Designing a minibinder against an ArsR-type protein from Thermoprotei

An arginine on a target helix stands at the centre of this site, with serine and threonine to one side and leucine, methionine and phenylalanine close by. The target is an HTH arsR-type domain-containing protein from Thermoprotei, and the binder has 73 residues. All structures and binding changes here are computed, not measured in the lab.

Target sequence: MDRVNMEKEKTEDFALMAELESFFSALSDSTRLRIVMFLLKNGEASVQEICKRVGKSQPLVSHHMACLKNCGVVKWERKGKNVIYKLNDEHVKEIINEALNHVSLFSNSILSCEIIKEEREDGKE

Starting binder: SSESGFLSKEELEVVLAEFENPGPSYEEPNKAFKKAGFSERQRNFFAIIMFELPEELRQRAIKALRERLAALQ

Folding the sequences together gives this model.
């Protein structure tokens, strides 16, 4: 293997790690997580349906959908006059379901009240 | 506002009331949660529990809150 191929492989490894980081970062926002959980349950939704479900403005939801799309979490397709979003593929669904299954084994950690009560505030999200 | 860093009795009562009877949509629970002073992040987590989780997990959350409230008397 020559030097160019070894350098290309290293570059691809860093790009893959960056993509993986972006994927999980997209899921770490509470509004985006809420949208993702809705799509998992509902299968698909328009921006208008997402706005109604999460109680947020269309500009804010559209921003979050762009973030989710750019990080590989959701995709869209045109269905008639509407743009419809859904989770990107079965891998994304499986990752979310396995994460939910995992955290459900830690009974009190799912109950969010203690975590939510302590959520702030020295500059953490 | 509890000194222990957990939800106060009043806060627990608000959350339980909405979890047990969420109505058809997020709007009314969200108004109640805003009035109670919960942050947007907290309200997003409450909404996920109320509307997006499998029923078994929602019921586990309600049970834990009831037990916590009972302990506060």
């Amino acid at each position: 293997m020559d030097r160019v191929n070894m350098e290309k492989e290293k570059t691809e490894d860093f790009a893959l790690m960056a993509e993986l980081e972006s994927f999980f970062s997209a899921l770490s926002d509470s509004t985006r997580l809420r949208i993702v959980m809705f799509l998992l349950k509902n299968g698909e939704a328009s921006v208008q349906e997402i706005c109604k479900r999460v109680g947020k403005s269309q500009p804010l939801v559209s921003h979050h959908m762009a973030c989710l799309k750019n990080c590989g979490v959701v995709k869209w397709e045109r269905k008639g006059k509407n743009v419809i979003y859904k989770l990107n593929d079965e891998h994304v669904k499986e990752i979310i379901n396995e994460a939910l299954n995992h955290v459900s084994l830690f009974s009190n950690s799912i109950l969010s009240c203690e975590i939510i009560k302590e959520e702030r505030e020295d500059g953490k999200e | 506002s509890s000194e222990s860093g957990f939800l106060s009795k009043e806060e627990l009562e608000v959350v339980l009331a909405e979890f047990e009877n969420p109505g058809p949509s997020y709007e009314e629970p969200n108004k109640a949660f805003k009035k109670a002073g919960f942050s947007e992040r907290q309200r997003n987590f409450f909404a996920i529990i109320m509307f997006e989780l499998p029923e078994e997990l929602r019921q586990r959350a309600i049970k834990a809150l009831r037990e916590r409230l009972a302990a506060l008397q």

The binder's third helix lies across that arginine, target Arg34, while its fourth helix meets target Leu100 and Ser104. Every swap is in the binder, and each mutant is built on and compared with the incumbent, the best design so far.

The first mutant combines F6H, E52M and L57F. Binder Phe6 touches target Cys113, Leu57 touches target Leu100 and Ser104, and Glu52 lies against target Met37 and Phe38 while pairing with target Arg53. Predicted binding is far weaker than the incumbent's. No reliable pose emerges. Methionine cannot keep the salt bridge, which may be part of the cost.

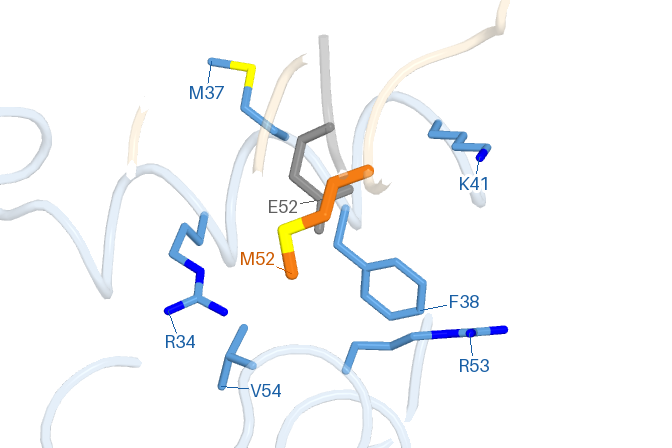
E52M near target Met37, Phe38 and Arg53, with the old side chain gray, the new one orange and target residues blue. Each close-up shows one of several predicted models, with close polar atoms joined by dashes; the text goes by what most predictions agree on, which may be fewer bonds.

V14A, P22E and M50I change residues in the first helix, a loop and the third helix, none in steady contact with the target. The interaction is expected to be strongly disfavoured. The binder has no dependable placement, and lost contacts cannot explain why, so its own fold may be disturbed.

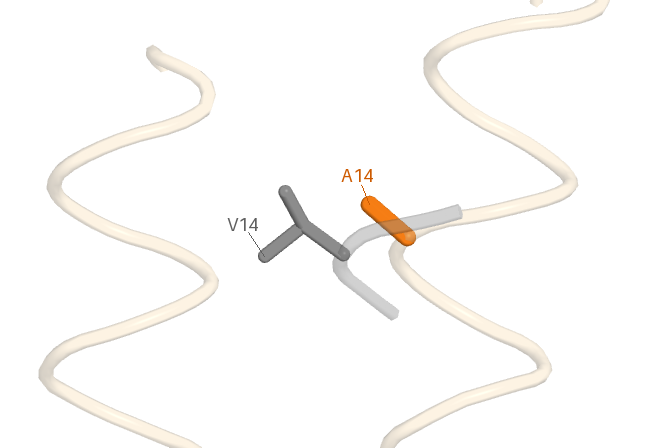
V14A, with no target residue close enough to be drawn.

F51Y, L57E and R60P come next. The backbone of binder Phe51 hydrogen-bonds to target Lys41 and Arg53, Leu57 rests on target Leu100 and Ser104, and Arg60 bonds to that serine's backbone. Predicted affinity declines sharply. The pose is uncertain, but a charge facing leucine and a proline within the fourth helix are both plausible liabilities.

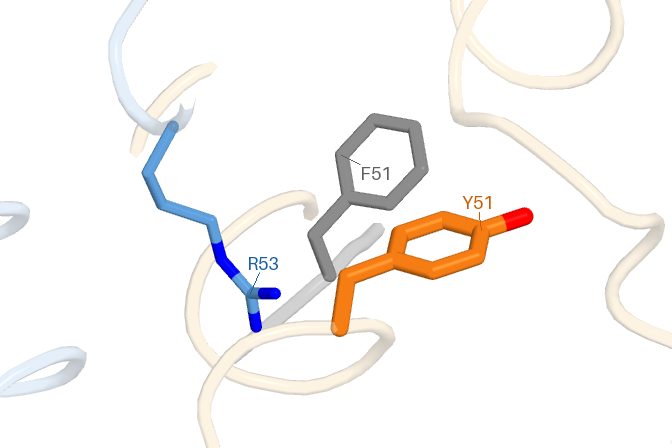
F51Y beside target Arg53.

F6N, Y26P and N44D alter binder Phe6, on target Cys113; Tyr26, on target Arg34; and Asn44, which hydrogen-bonds to target Ser30, Thr31 and Arg34. Modelled binding comes out weaker. Asp44 keeps the serine and threonine bonds and forms salt bridges with target Arg34 and Lys56, and binder Leu65 gains target Leu111. Asn6 and Pro26 only graze the target. The new charge pairs seem not to offset the combined cost.

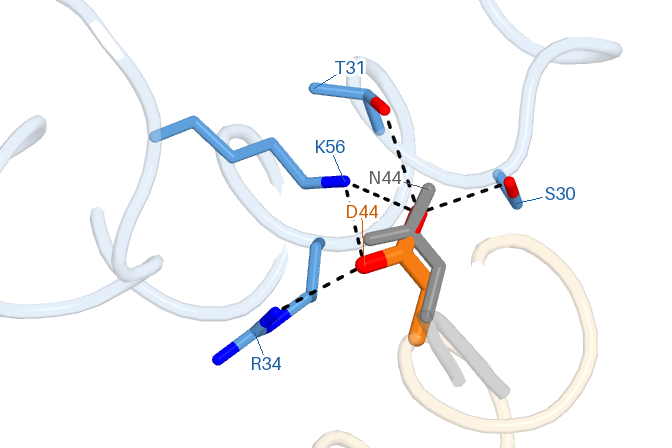
N44D among target Ser30, Thr31, Arg34 and Lys56.

F6V, L7M and E52I change binder Phe6, on target Cys113; its loop neighbour, which has no steady contact; and Glu52, on target Met37, Phe38 and Arg53. For predicted binding, the set is highly detrimental. No trustworthy complex results, possibly because isoleucine offers the hydrophobic residues a partner but the arginine none.

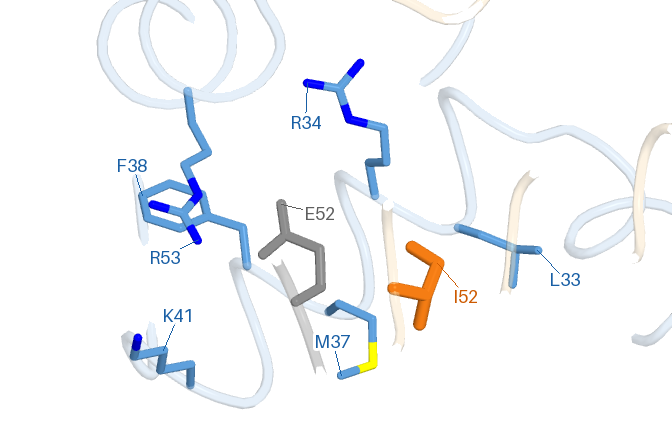
E52I facing target Met37, Phe38 and Arg53.

R60V alone replaces the fourth-helix arginine that bonds to the backbone of target Ser104. The computed interaction loses strength. Val60 makes no lasting contact, and its short, branched side chain may suit both the helix and this polar spot poorly.

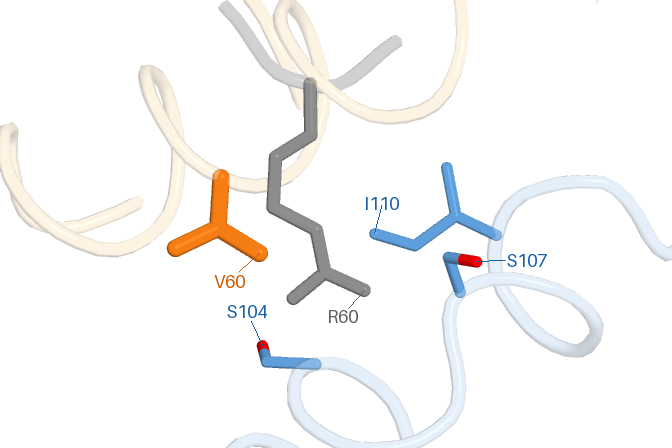
R60V near target Ser104, Ser107 and Ile110.

F6L, R41L and N44S affect binder Phe6, on target Cys113; Arg41, paired with target Glu119; and Asn44, bonded to target Ser30, Thr31 and Arg34. This mutant's predicted binding is much weaker than the incumbent's. Its placement is unresolved. Serine may be too short for the asparagine's bonds, and leucine cannot form a salt bridge.

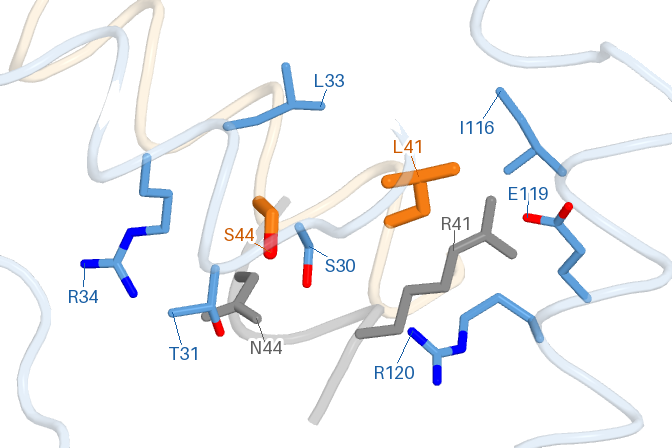
N44S and R41L with target Ser30, Thr31, Arg34 and Glu119.

F45L changes a third-helix residue resting on target Ser30. The interaction is predicted to be favoured, and this mutant becomes the incumbent. Leu45 only brushes target Leu33 and Ile115, but binder Leu65 now sits against target Leu111. The smaller side chain may let the helices settle better against the target.

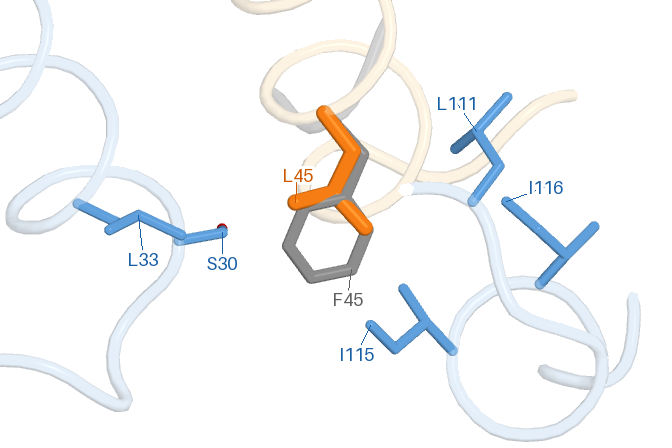
F45L among target Ser30, Leu33, Leu111 and Ile115.

R60K replaces the arginine that now both touches target Ser104 and bonds to its backbone. Predicted affinity holds steady, and the incumbent stays. The pose shifts, yet Lys60 keeps the bond, suggesting that another long, positive side chain can serve.

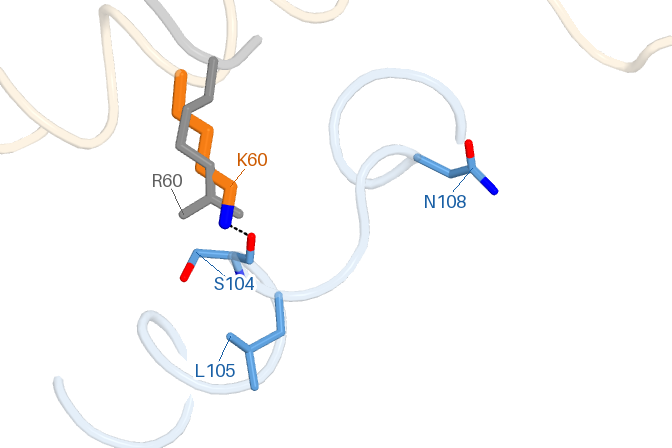
R60K near target Ser104, Leu105 and Asn108.

F6I, L7Y and R41L follow. In this incumbent, binder Phe6 touches target Ser112, Leu7 touches target Ile116, and Arg41 meets target Ser30, bonds to the Ile115 backbone and pairs with Glu118. Modelled binding comes out far weaker. There is no credible pose. Losing the arginine may matter, though the loop swaps could share the blame.

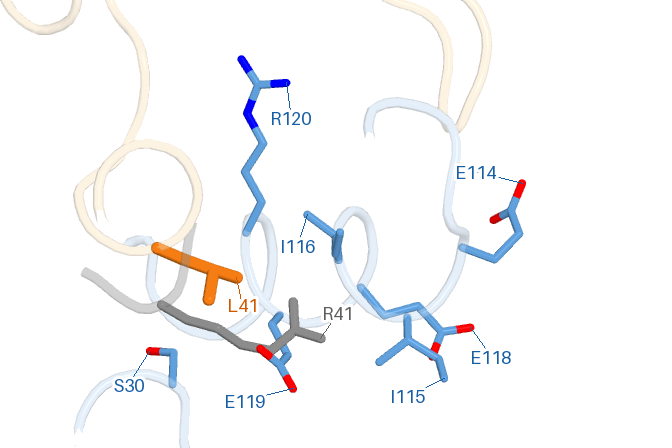
R41L with target Ser30, Ile115 and Glu118.

F38N changes the binder's own Phe38, a loop residue that just grazes target Arg120. For predicted binding, the swap is severely detrimental. No pose can be trusted. So faint a contact hardly explains this, and the ring may instead support the binder's fold.

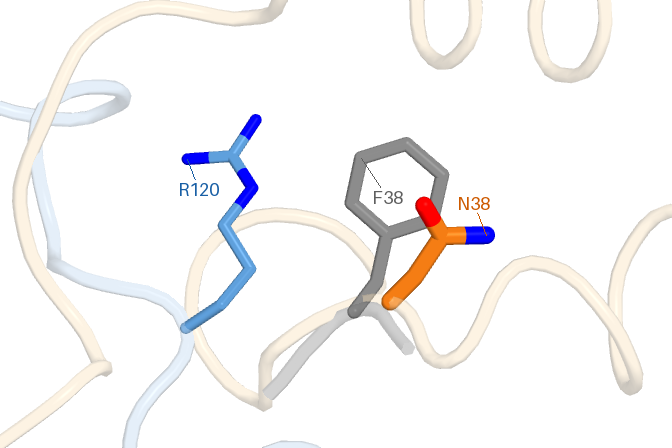
F38N near target Arg120, with the mutant laid onto the earlier design's pose.

Y26W, E40L and I48V alter binder Tyr26, now on target Val54 and Gly55; Glu40, paired with target Lys56; and Ile48, nestled against target Leu33, Arg34 and Met37. The computed interaction loses much of its strength. The docking is unreliable. A missing salt bridge, reduced hydrophobic contact and a bulkier ring are all possible causes.

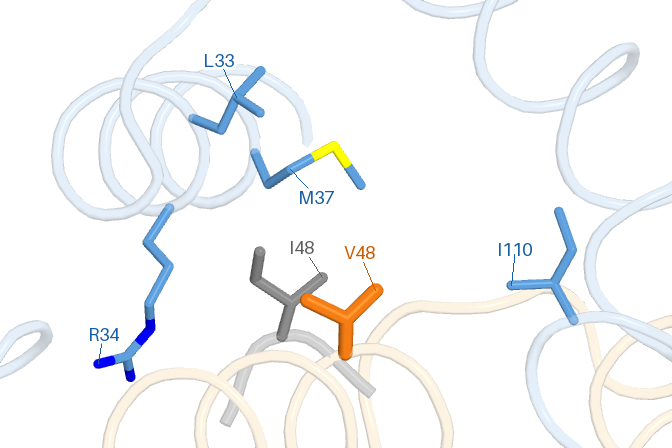
I48V against target Leu33, Arg34 and Met37.

L65W enlarges the fourth-helix residue lying on target Leu111. Predicted binding is on par with that of the incumbent, which stays. Trp65 only skims the leucine, and binder Phe51 loses its backbone bond to target Arg53, so the extra bulk apparently buys nothing.

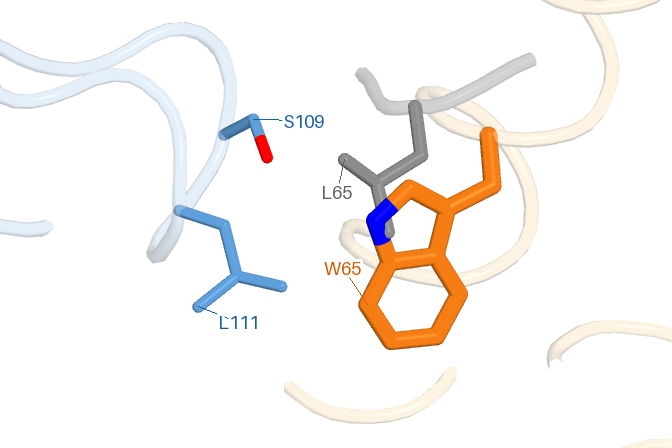
L65W beside target Ser109 and Leu111.

L16I, Q42D and R60K change binder Leu16, which has no steady contact; Gln42, bonded to the backbone of target Ile116; and Arg60, on target Ser104. The interaction is expected to be favoured, and all three swaps carry forward. The pose shifts, and none of the new residues holds a steady contact, so their contacts do not explain the gain.

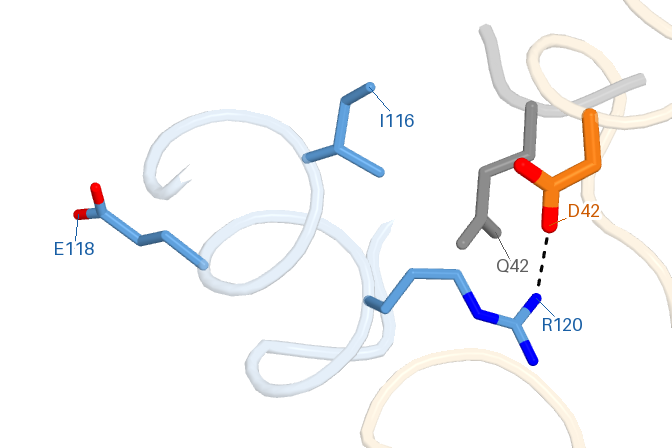
Q42D near target Ile116, Glu118 and Arg120.

E52I, L53S and R68M replace binder Glu52, on target Met37, Phe38 and Arg53; loop residue Leu53, on target Leu100; and Arg68, which brushes target Leu111 and Ser112. Predicted affinity declines steeply. No convincing pose remains. Losing both a salt bridge and a hydrophobic contact is a likely reason.

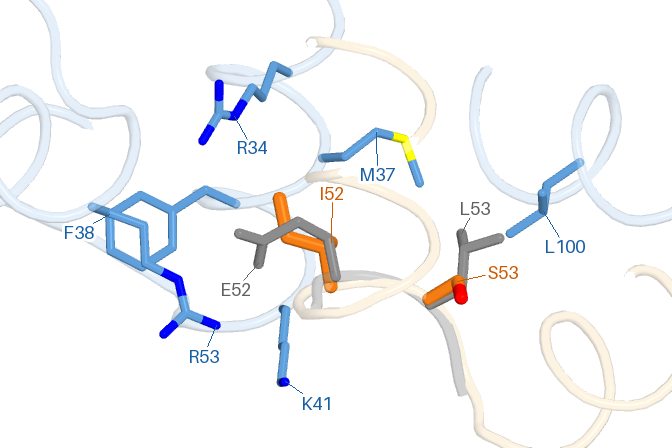
E52I and L53S near target Met37, Phe38, Arg53 and Leu100, with the mutant laid onto the earlier design's pose.

Y26P, N30D and M50A change second-helix Tyr26, now only grazing target Arg34, and two residues without steady contacts. Modelled binding comes out stronger, giving a new incumbent. Pro26 rests against target Arg53, while Asp30 and Ala50 still lack steady contacts. The compact ring may fit this pose, but Y26P also appears in an earlier losing mutant and cannot take the credit alone.

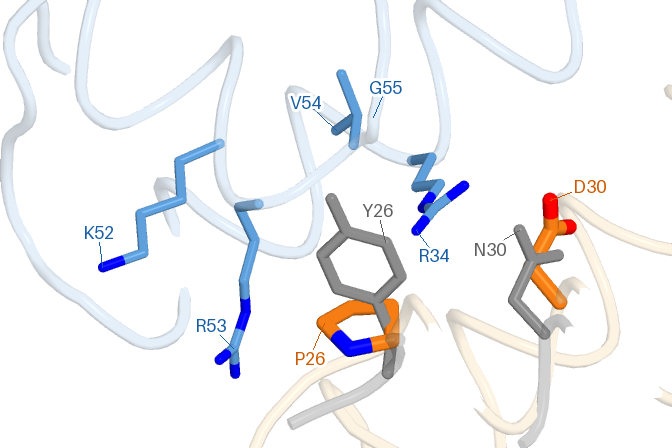
Y26P and N30D with target Arg34, Arg53, Val54 and Gly55.

P26D replaces that proline on target Arg53. For predicted binding, the swap is detrimental. The pose shifts and Asp26 forms a salt bridge with target Arg34, which seems worth less than the proline's contact or rigidity.

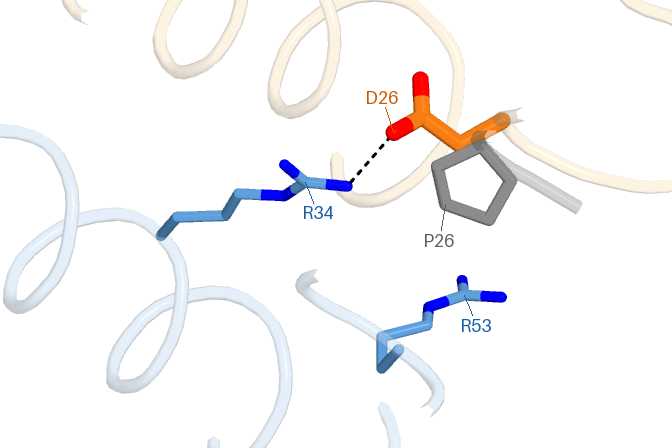
P26D with target Arg34 and Arg53.

The best design carries L16I, Y26P, N30D, Q42D, F45L, M50A and R60K. It is predicted to bind far better than the start, with a confidently modelled interface.

Final binder: SSESGFLSKEELEVVIAEFENPGPSPEEPDKAFKKAGFSERDRNLFAIIAFELPEELRQKAIKALRERLAALQ

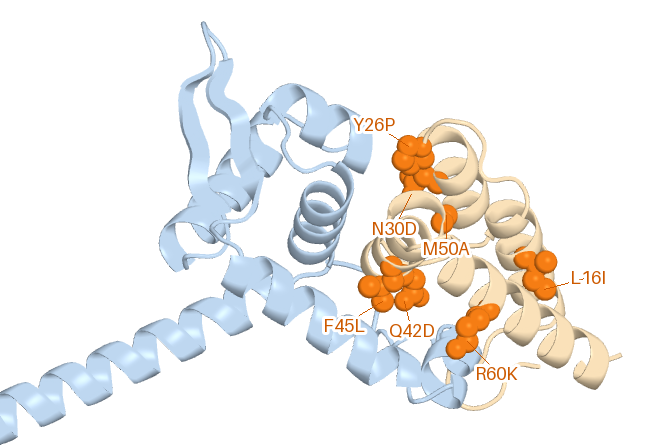
The final complex, with the target pale blue, the binder pale orange and side chains that differ from the start as orange spheres.

The predictions favour a third helix that matches the target's mixed chemistry. Binder Asn44 offers an amide to target Ser30, Thr31 and Arg34. Small Ala47 lies on that arginine, and hydrophobic Ile48 covers it along with target Leu33 and Met37. Acidic Glu40 and Glu52 pair with target Lys56 and Arg53, and the Phe51 backbone bonds to target Lys41. Around this helix, nonpolar binder residues complete the interface: Pro26 on target Arg53, Leu53 and Leu57 on target Leu100, Ala64 on target Leu111 and Phe6 on target Glu114. Most of these preferences rest on modelled contacts and combined swaps, so their individual weight is uncertain.

In single swaps, the predictions favour leucine over phenylalanine at binder position 45, accept arginine or lysine at 60, and gain nothing from tryptophan at 65. They argue against valine at 60, aspartate at 26 and asparagine at 38. They also caution against assuming that a new salt bridge helps, or that a residue with little target contact is free to change.